Q: What surface of the target does this antibody Fv cover?

A: The target is bacterial small ribosomal subunit protein bS16. The Fv covers strands and loops rich in arginine, with exposed methionines and aromatic rings, and part of a neighboring helix.

Q: Here are the starting sequences.

Target: MAVRIRMMRMGRKNRPFYRIGAFDAHEERDGMSIENLGTYDPMESNNEKQVTLKRERVDYWLSVGAKPTETVASIFKKLGIAFKK

Binder: VH: EVQLVQSGAEVKKPGSSVKVSCKASGGYGRNYAISWVRQAPGQGLEWMGVIFPTSGETSYAQKFQGRVTITADESTSTAYMELSSLRSEDTAVYYCARENLVILALDYWGQGTLVTVSS VL: NFMLTQPHSVSESPGKTVTISCTRSSGDIALHGVQWYQQRPGSAPTTVIYEGTERRSGVPDRFSGSIDSSSNSASLTISGLKTEDEADYYCQSFDFKLDISVFGGGTKLTVL

How should I read the comparisons?

A: Structures and effects alike come from a model that predicts and rates the interface, not from measurement. Numbering is sequential along each chain. Binder residues carry VH or VL; unmarked residues are the target's.

Q: What does VH L104W + VL R56E + VL S57H do?

A: It gives a large predicted gain and becomes the running best. VH Trp104 keeps the leucine's contact with Met7 and adds a hydrogen bond to its backbone. VL Glu56 forms a salt bridge with Arg29, whereas the arginine only grazes Glu27. VL His57 gives up a backbone hydrogen bond to Glu27. An acid plausibly suits this basic surface, but no swap is isolated.

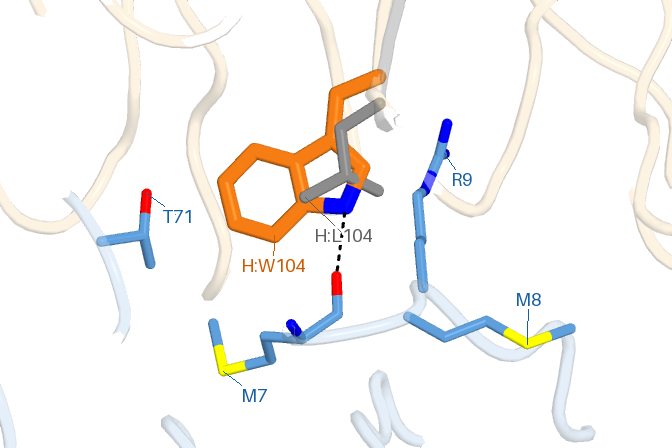
VH L104W near Met7, Met8 and Arg9, with the old side chain gray, the new one orange and target residues blue. The close-ups each come from a single predicted structure, whose polar contacts are dashed; some don't hold up in repeat predictions, and the text doesn't count them.

Q: And adding VH E57D + VH N100S?

A: Predicted affinity is much higher, so both are kept. The shorter VH Asp57 retains a hydrogen bond to the Asn14 backbone but drops those to Arg12 and Lys13. VH Ser100 loses the asparagine's bond to the Arg29 backbone. Although VH Ser55 now meets Lys13, the contacts do not readily explain the gain.

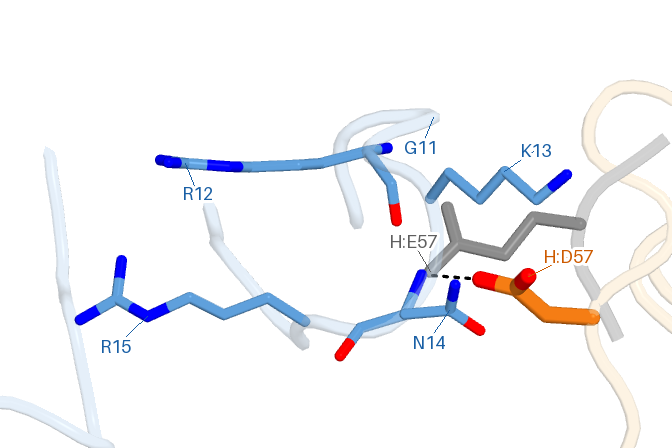
VH E57D beside Arg12, Lys13 and Asn14.

Q: What about VH W104L + VL L31F?

A: The calculation favors it, making it the running best. VL Phe31 keeps the leucine's contact with Ile75 and backbone bond to Thr71, and lays its ring against Tyr40 and Thr71. VH Leu104 holds only Met7, giving up the tryptophan's hydrogen bond and reach to Met8, Arg9 and Tyr18. The new ring's packing may outweigh that retreat.

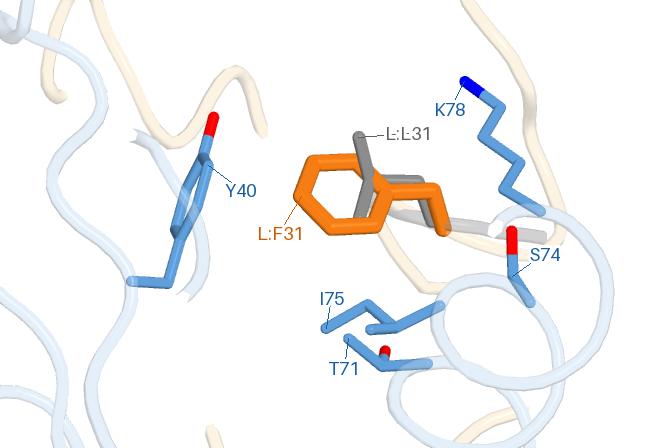
VL L31F among Tyr40, Thr71 and Ile75.

Q: How does VH I103T + VL F31L fare?

A: It brings a large predicted loss. VH Ile103 rests against Arg29, which threonine hardly reaches, and VL Leu31 loses the ring's contact with Tyr40. Both swaps remove nonpolar surface, a likely cost.

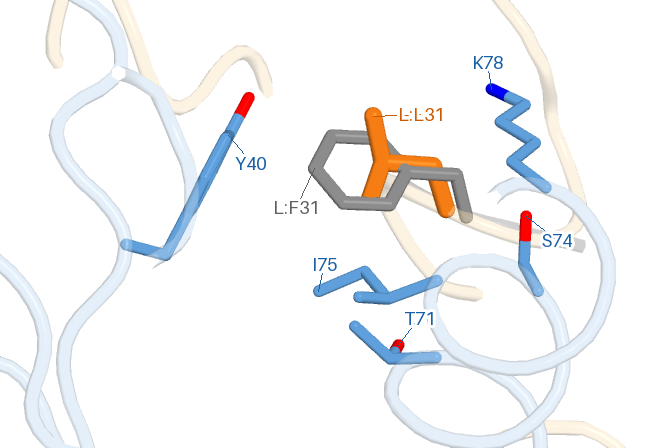
VL F31L with Tyr40, Thr71 and Ile75.

Q: And VH I103T + VL H57S?

A: This variant is strongly disfavored by the calculation. Neither residue at VL 57 has a steady target contact, so suspicion falls on VH Thr103, which again lets go of Arg29. Isoleucine probably suits the hydrocarbon stretch of that arginine better.

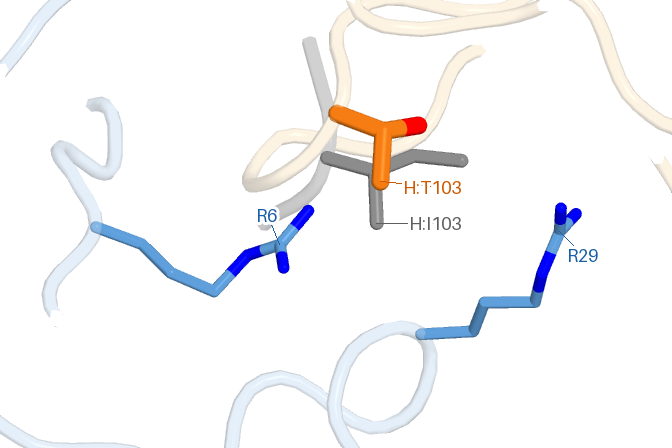
VH I103T near Arg6 and Arg29.

Q: What happens with VL E56Q + VL K97I?

A: Predicted affinity is much lower than for the running best. VL Gln56 reduces the Arg29 salt bridge to a neutral hydrogen bond, while VL Ile97 keeps Pro42 but loses Met43. Either the missing charge or the shorter reach could matter.

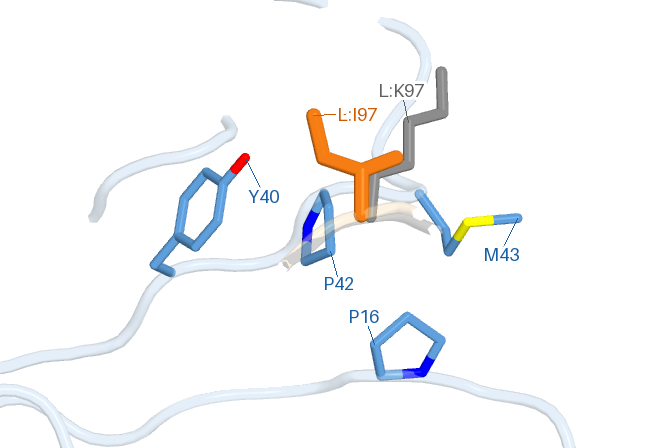
VL K97I beside Pro42 and Met43.

Q: What about VH R98E + VL F96M?

A: The predicted loss is large. VH Glu98 removes a positive charge close to Arg29 but finds no steady target partner. VL Met96 touches Met7 and Tyr18 as phenylalanine does, while VH Leu104 slips off Met7. The ring's shape may matter, though the contacts leave the cause unclear.

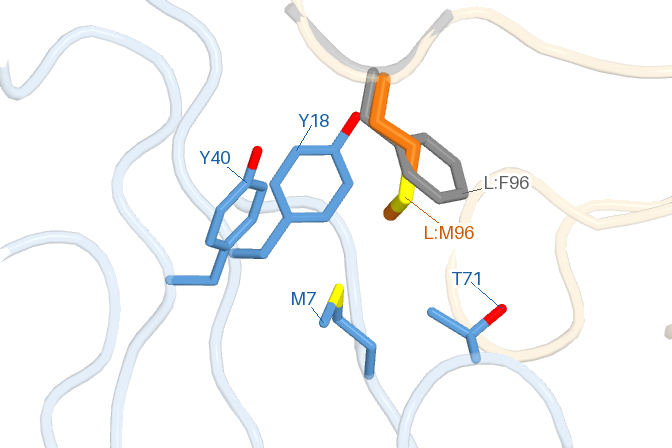
VL F96M near Met7 and Tyr18.

Q: And VH I103T + VL F31L + VL F96L?

A: The calculation strongly disfavors it. VH Thr103 leaves Arg29 and VL Leu31 leaves Tyr40, while VL Leu96 retains Met7 and Tyr18. The first two swaps already give a large loss together, so the third's effect is unknown.

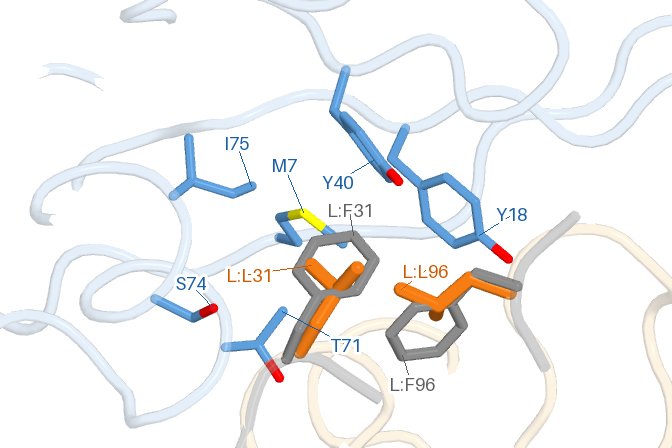
VL F96L + VL F31L with Met7, Tyr18, Tyr40 and Ile75.

Q: What does VH D107N + VL A30G give?

A: A predicted loss. VH Asn107 forfeits the aspartate's salt bridge with Arg29. VL Gly30 gains a backbone hydrogen bond with Thr71, where alanine only skims the helix, but apparently that does not compensate.

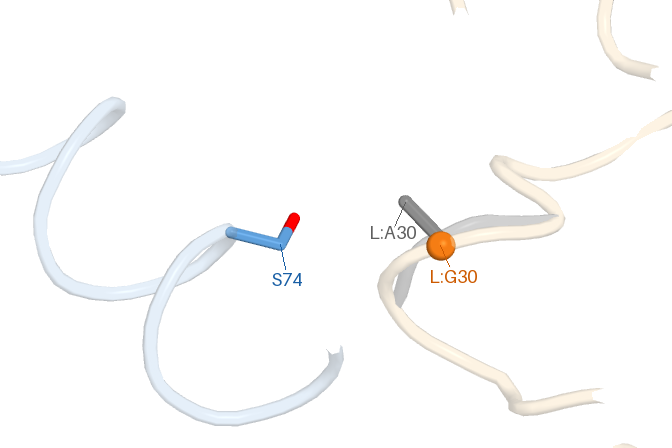
VL A30G near Ser74.

Q: How about VH L104F + VL Y50W?

A: Predicted affinity is lower. VH Phe104 reaches beyond Met7 to Met8, Arg9 and Tyr18, and VL Trp50, in the framework, leans on Glu28, which tyrosine only brushes. These added contacts do not explain the loss.

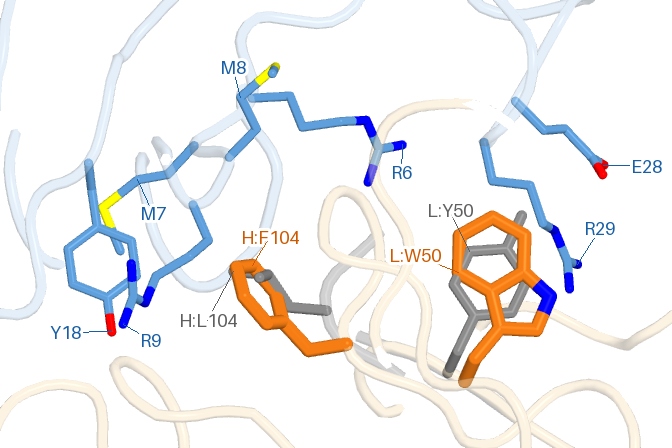
VH L104F + VL Y50W with Met7, Arg9, Tyr18 and Glu28.

Q: And VL G33K + VL D99P?

A: This pair gives a large predicted loss. VL Pro99 abandons the salt bridge with Arg9 and the contact with Pro16. VL Lys33 presses against Thr71, which glycine scarcely meets, and VL Asp28 loses its hydrogen bond to Ser74. Both swaps make the binder more positive, probably a poor match for this surface.

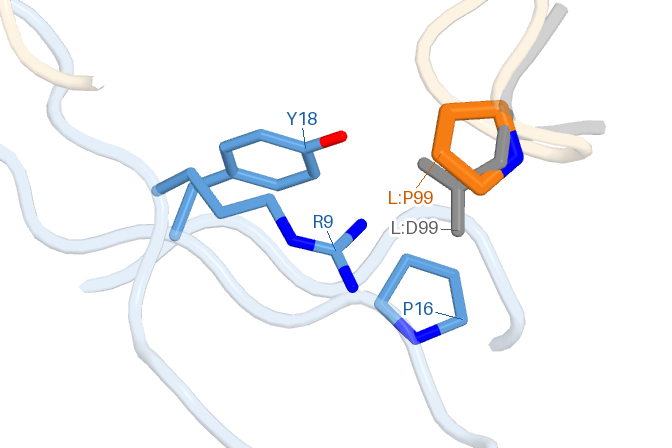
VL D99P beside Arg9, Pro16 and Tyr18.

Q: What comes of VH F52H + VL G33E?

A: It is strongly disfavored by the calculation. VH His52 still lies against Arg9, with a smaller, more polar ring. VL Glu33 gains a hydrogen bond to Thr71, but VL Asp28 again loses Ser74. Since both charges at VL 33 accompany losses, that spot may lack room for a long side chain.

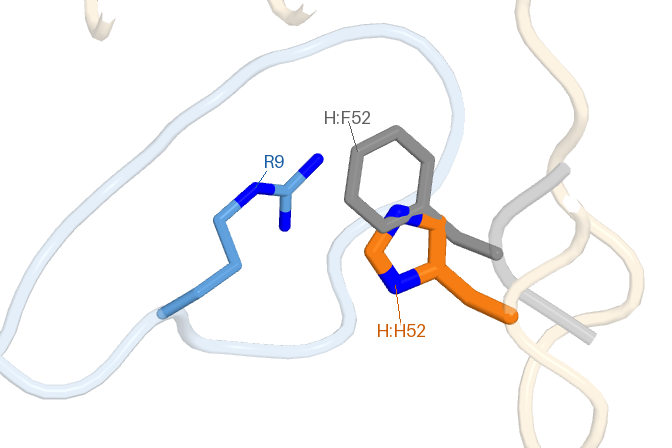
VH F52H next to Arg9.

Q: What about VH S100D + VH I103V?

A: Predicted affinity is far lower. VH Asp100 gains a salt bridge with Arg29, which serine only grazes, and VH Val103 still touches that arginine. However, VH Val102 loses Arg29, VH Leu104 loses Met7 and VL Ile67 loses Glu70, suggesting a disturbed fit.

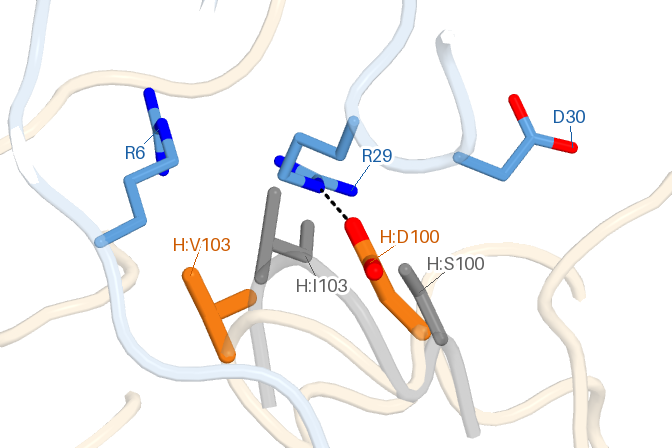
VH I103V + VH S100D near Arg6, Arg29 and Asp30.

Q: And VH V102Y + VL A30Q?

A: A large predicted loss follows. VH Tyr102 touches Arg6, Met8 and Arg29 but lacks the valine's Phe23 contact and backbone hydrogen bond to Arg6. VL Gln30 adds a hydrogen bond to Glu70. The tyrosine may be too bulky, though its effect is not isolated.

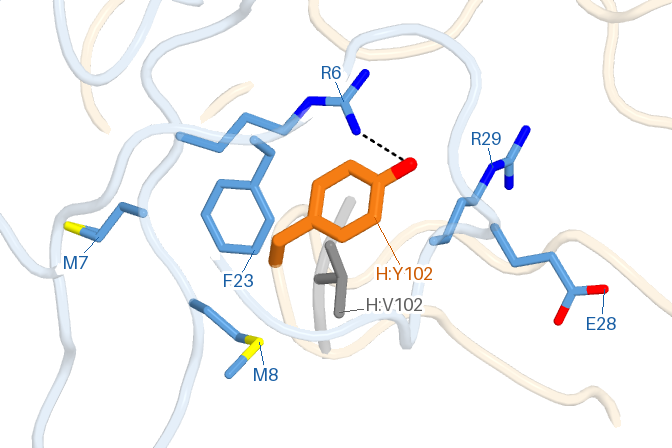
VH V102Y among Arg6, Met8, Phe23 and Arg29.

Q: How does VH D57K + VL D99M compare?

A: The calculation strongly disfavors it. The variant cannot be placed reliably, so its contacts are unknown. In the running best, VH Asp57 sits against Lys13 and VL Asp99 pairs with Arg9, so lost charge complementarity is a reasonable guess.

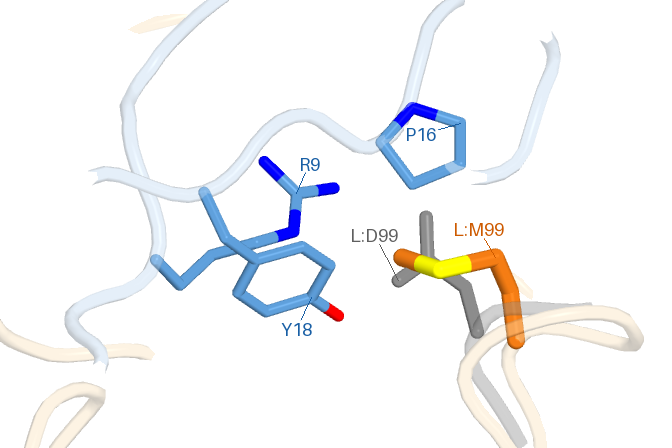
VL D99M, laid onto the running best's pose, near Arg9, Pro16 and Tyr18.

Q: What about VL H57R + VL K97F?

A: Predicted affinity is lower. VL Arg57, like histidine, has no stable target partner, and VL Phe97 meets Pro42 and Met43 just as lysine does. The contacts offer no explanation.

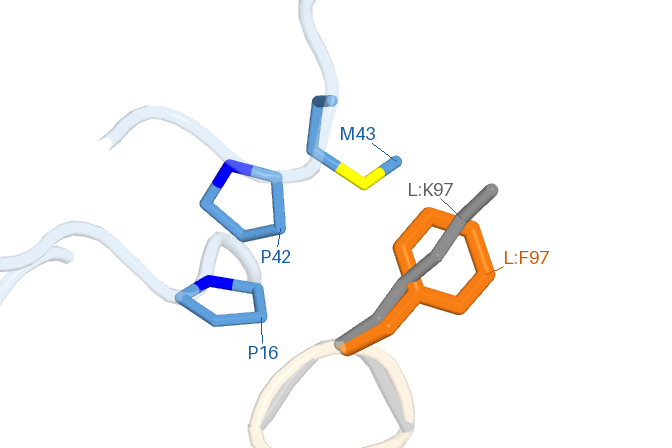
VL K97F beside Pro16, Pro42 and Met43.

Q: Which design ranks highest overall?

A: The third variant, with a confidently modelled interface and a large predicted gain over the start. It carries VH E57D + VH N100S + VL L31F + VL R56E + VL S57H, with VH 104 back to leucine.

Its sequence: VH: EVQLVQSGAEVKKPGSSVKVSCKASGGYGRNYAISWVRQAPGQGLEWMGVIFPTSGDTSYAQKFQGRVTITADESTSTAYMELSSLRSEDTAVYYCARESLVILALDYWGQGTLVTVSS VL: NFMLTQPHSVSESPGKTVTISCTRSSGDIAFHGVQWYQQRPGSAPTTVIYEGTEREHGVPDRFSGSIDSSSNSASLTISGLKTEDEADYYCQSFDFKLDISVFGGGTKLTVL

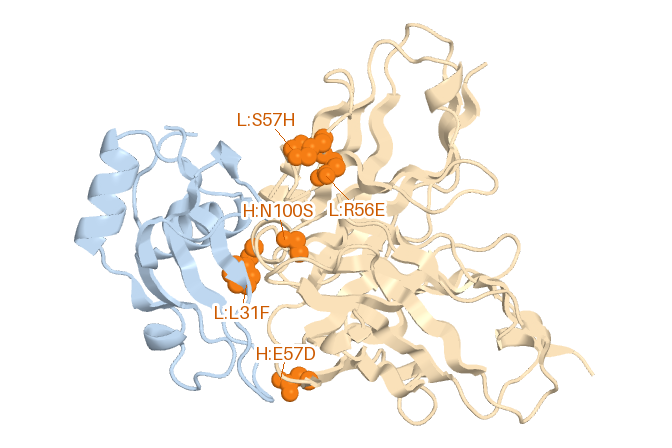
The final complex, with the target pale blue, the binder pale orange and side chains that differ from the start as orange spheres.

Q: So what does this target want from a binder?

A: The predictions favor acids facing its basic residues: VL Glu56 and VH Asp107 at Arg29, VL Asp99 at Arg9, and the short VH Asp57 by Lys13. VL Glu51 and VL Glu54 also pair with Arg6 and Arg4, though no variant tests them.

They also favor closely fitted nonpolar side chains: VH Val102 at Met8 and Phe23, VH Ile103 along Arg29, and VH Leu104 at Met7. Phenylalanine is preferred at VL 31 against Tyr40 and the helix, at VL 96 against Met7 and Tyr18, and at VH 52 against Arg9.

They disfavor variants that remove the tested acids, shrink VH Ile103, enlarge VH Val102 or VL Gly33, or replace VL Lys97, even when new contacts appear. Because every variant combines swaps, each single-position preference remains an inference.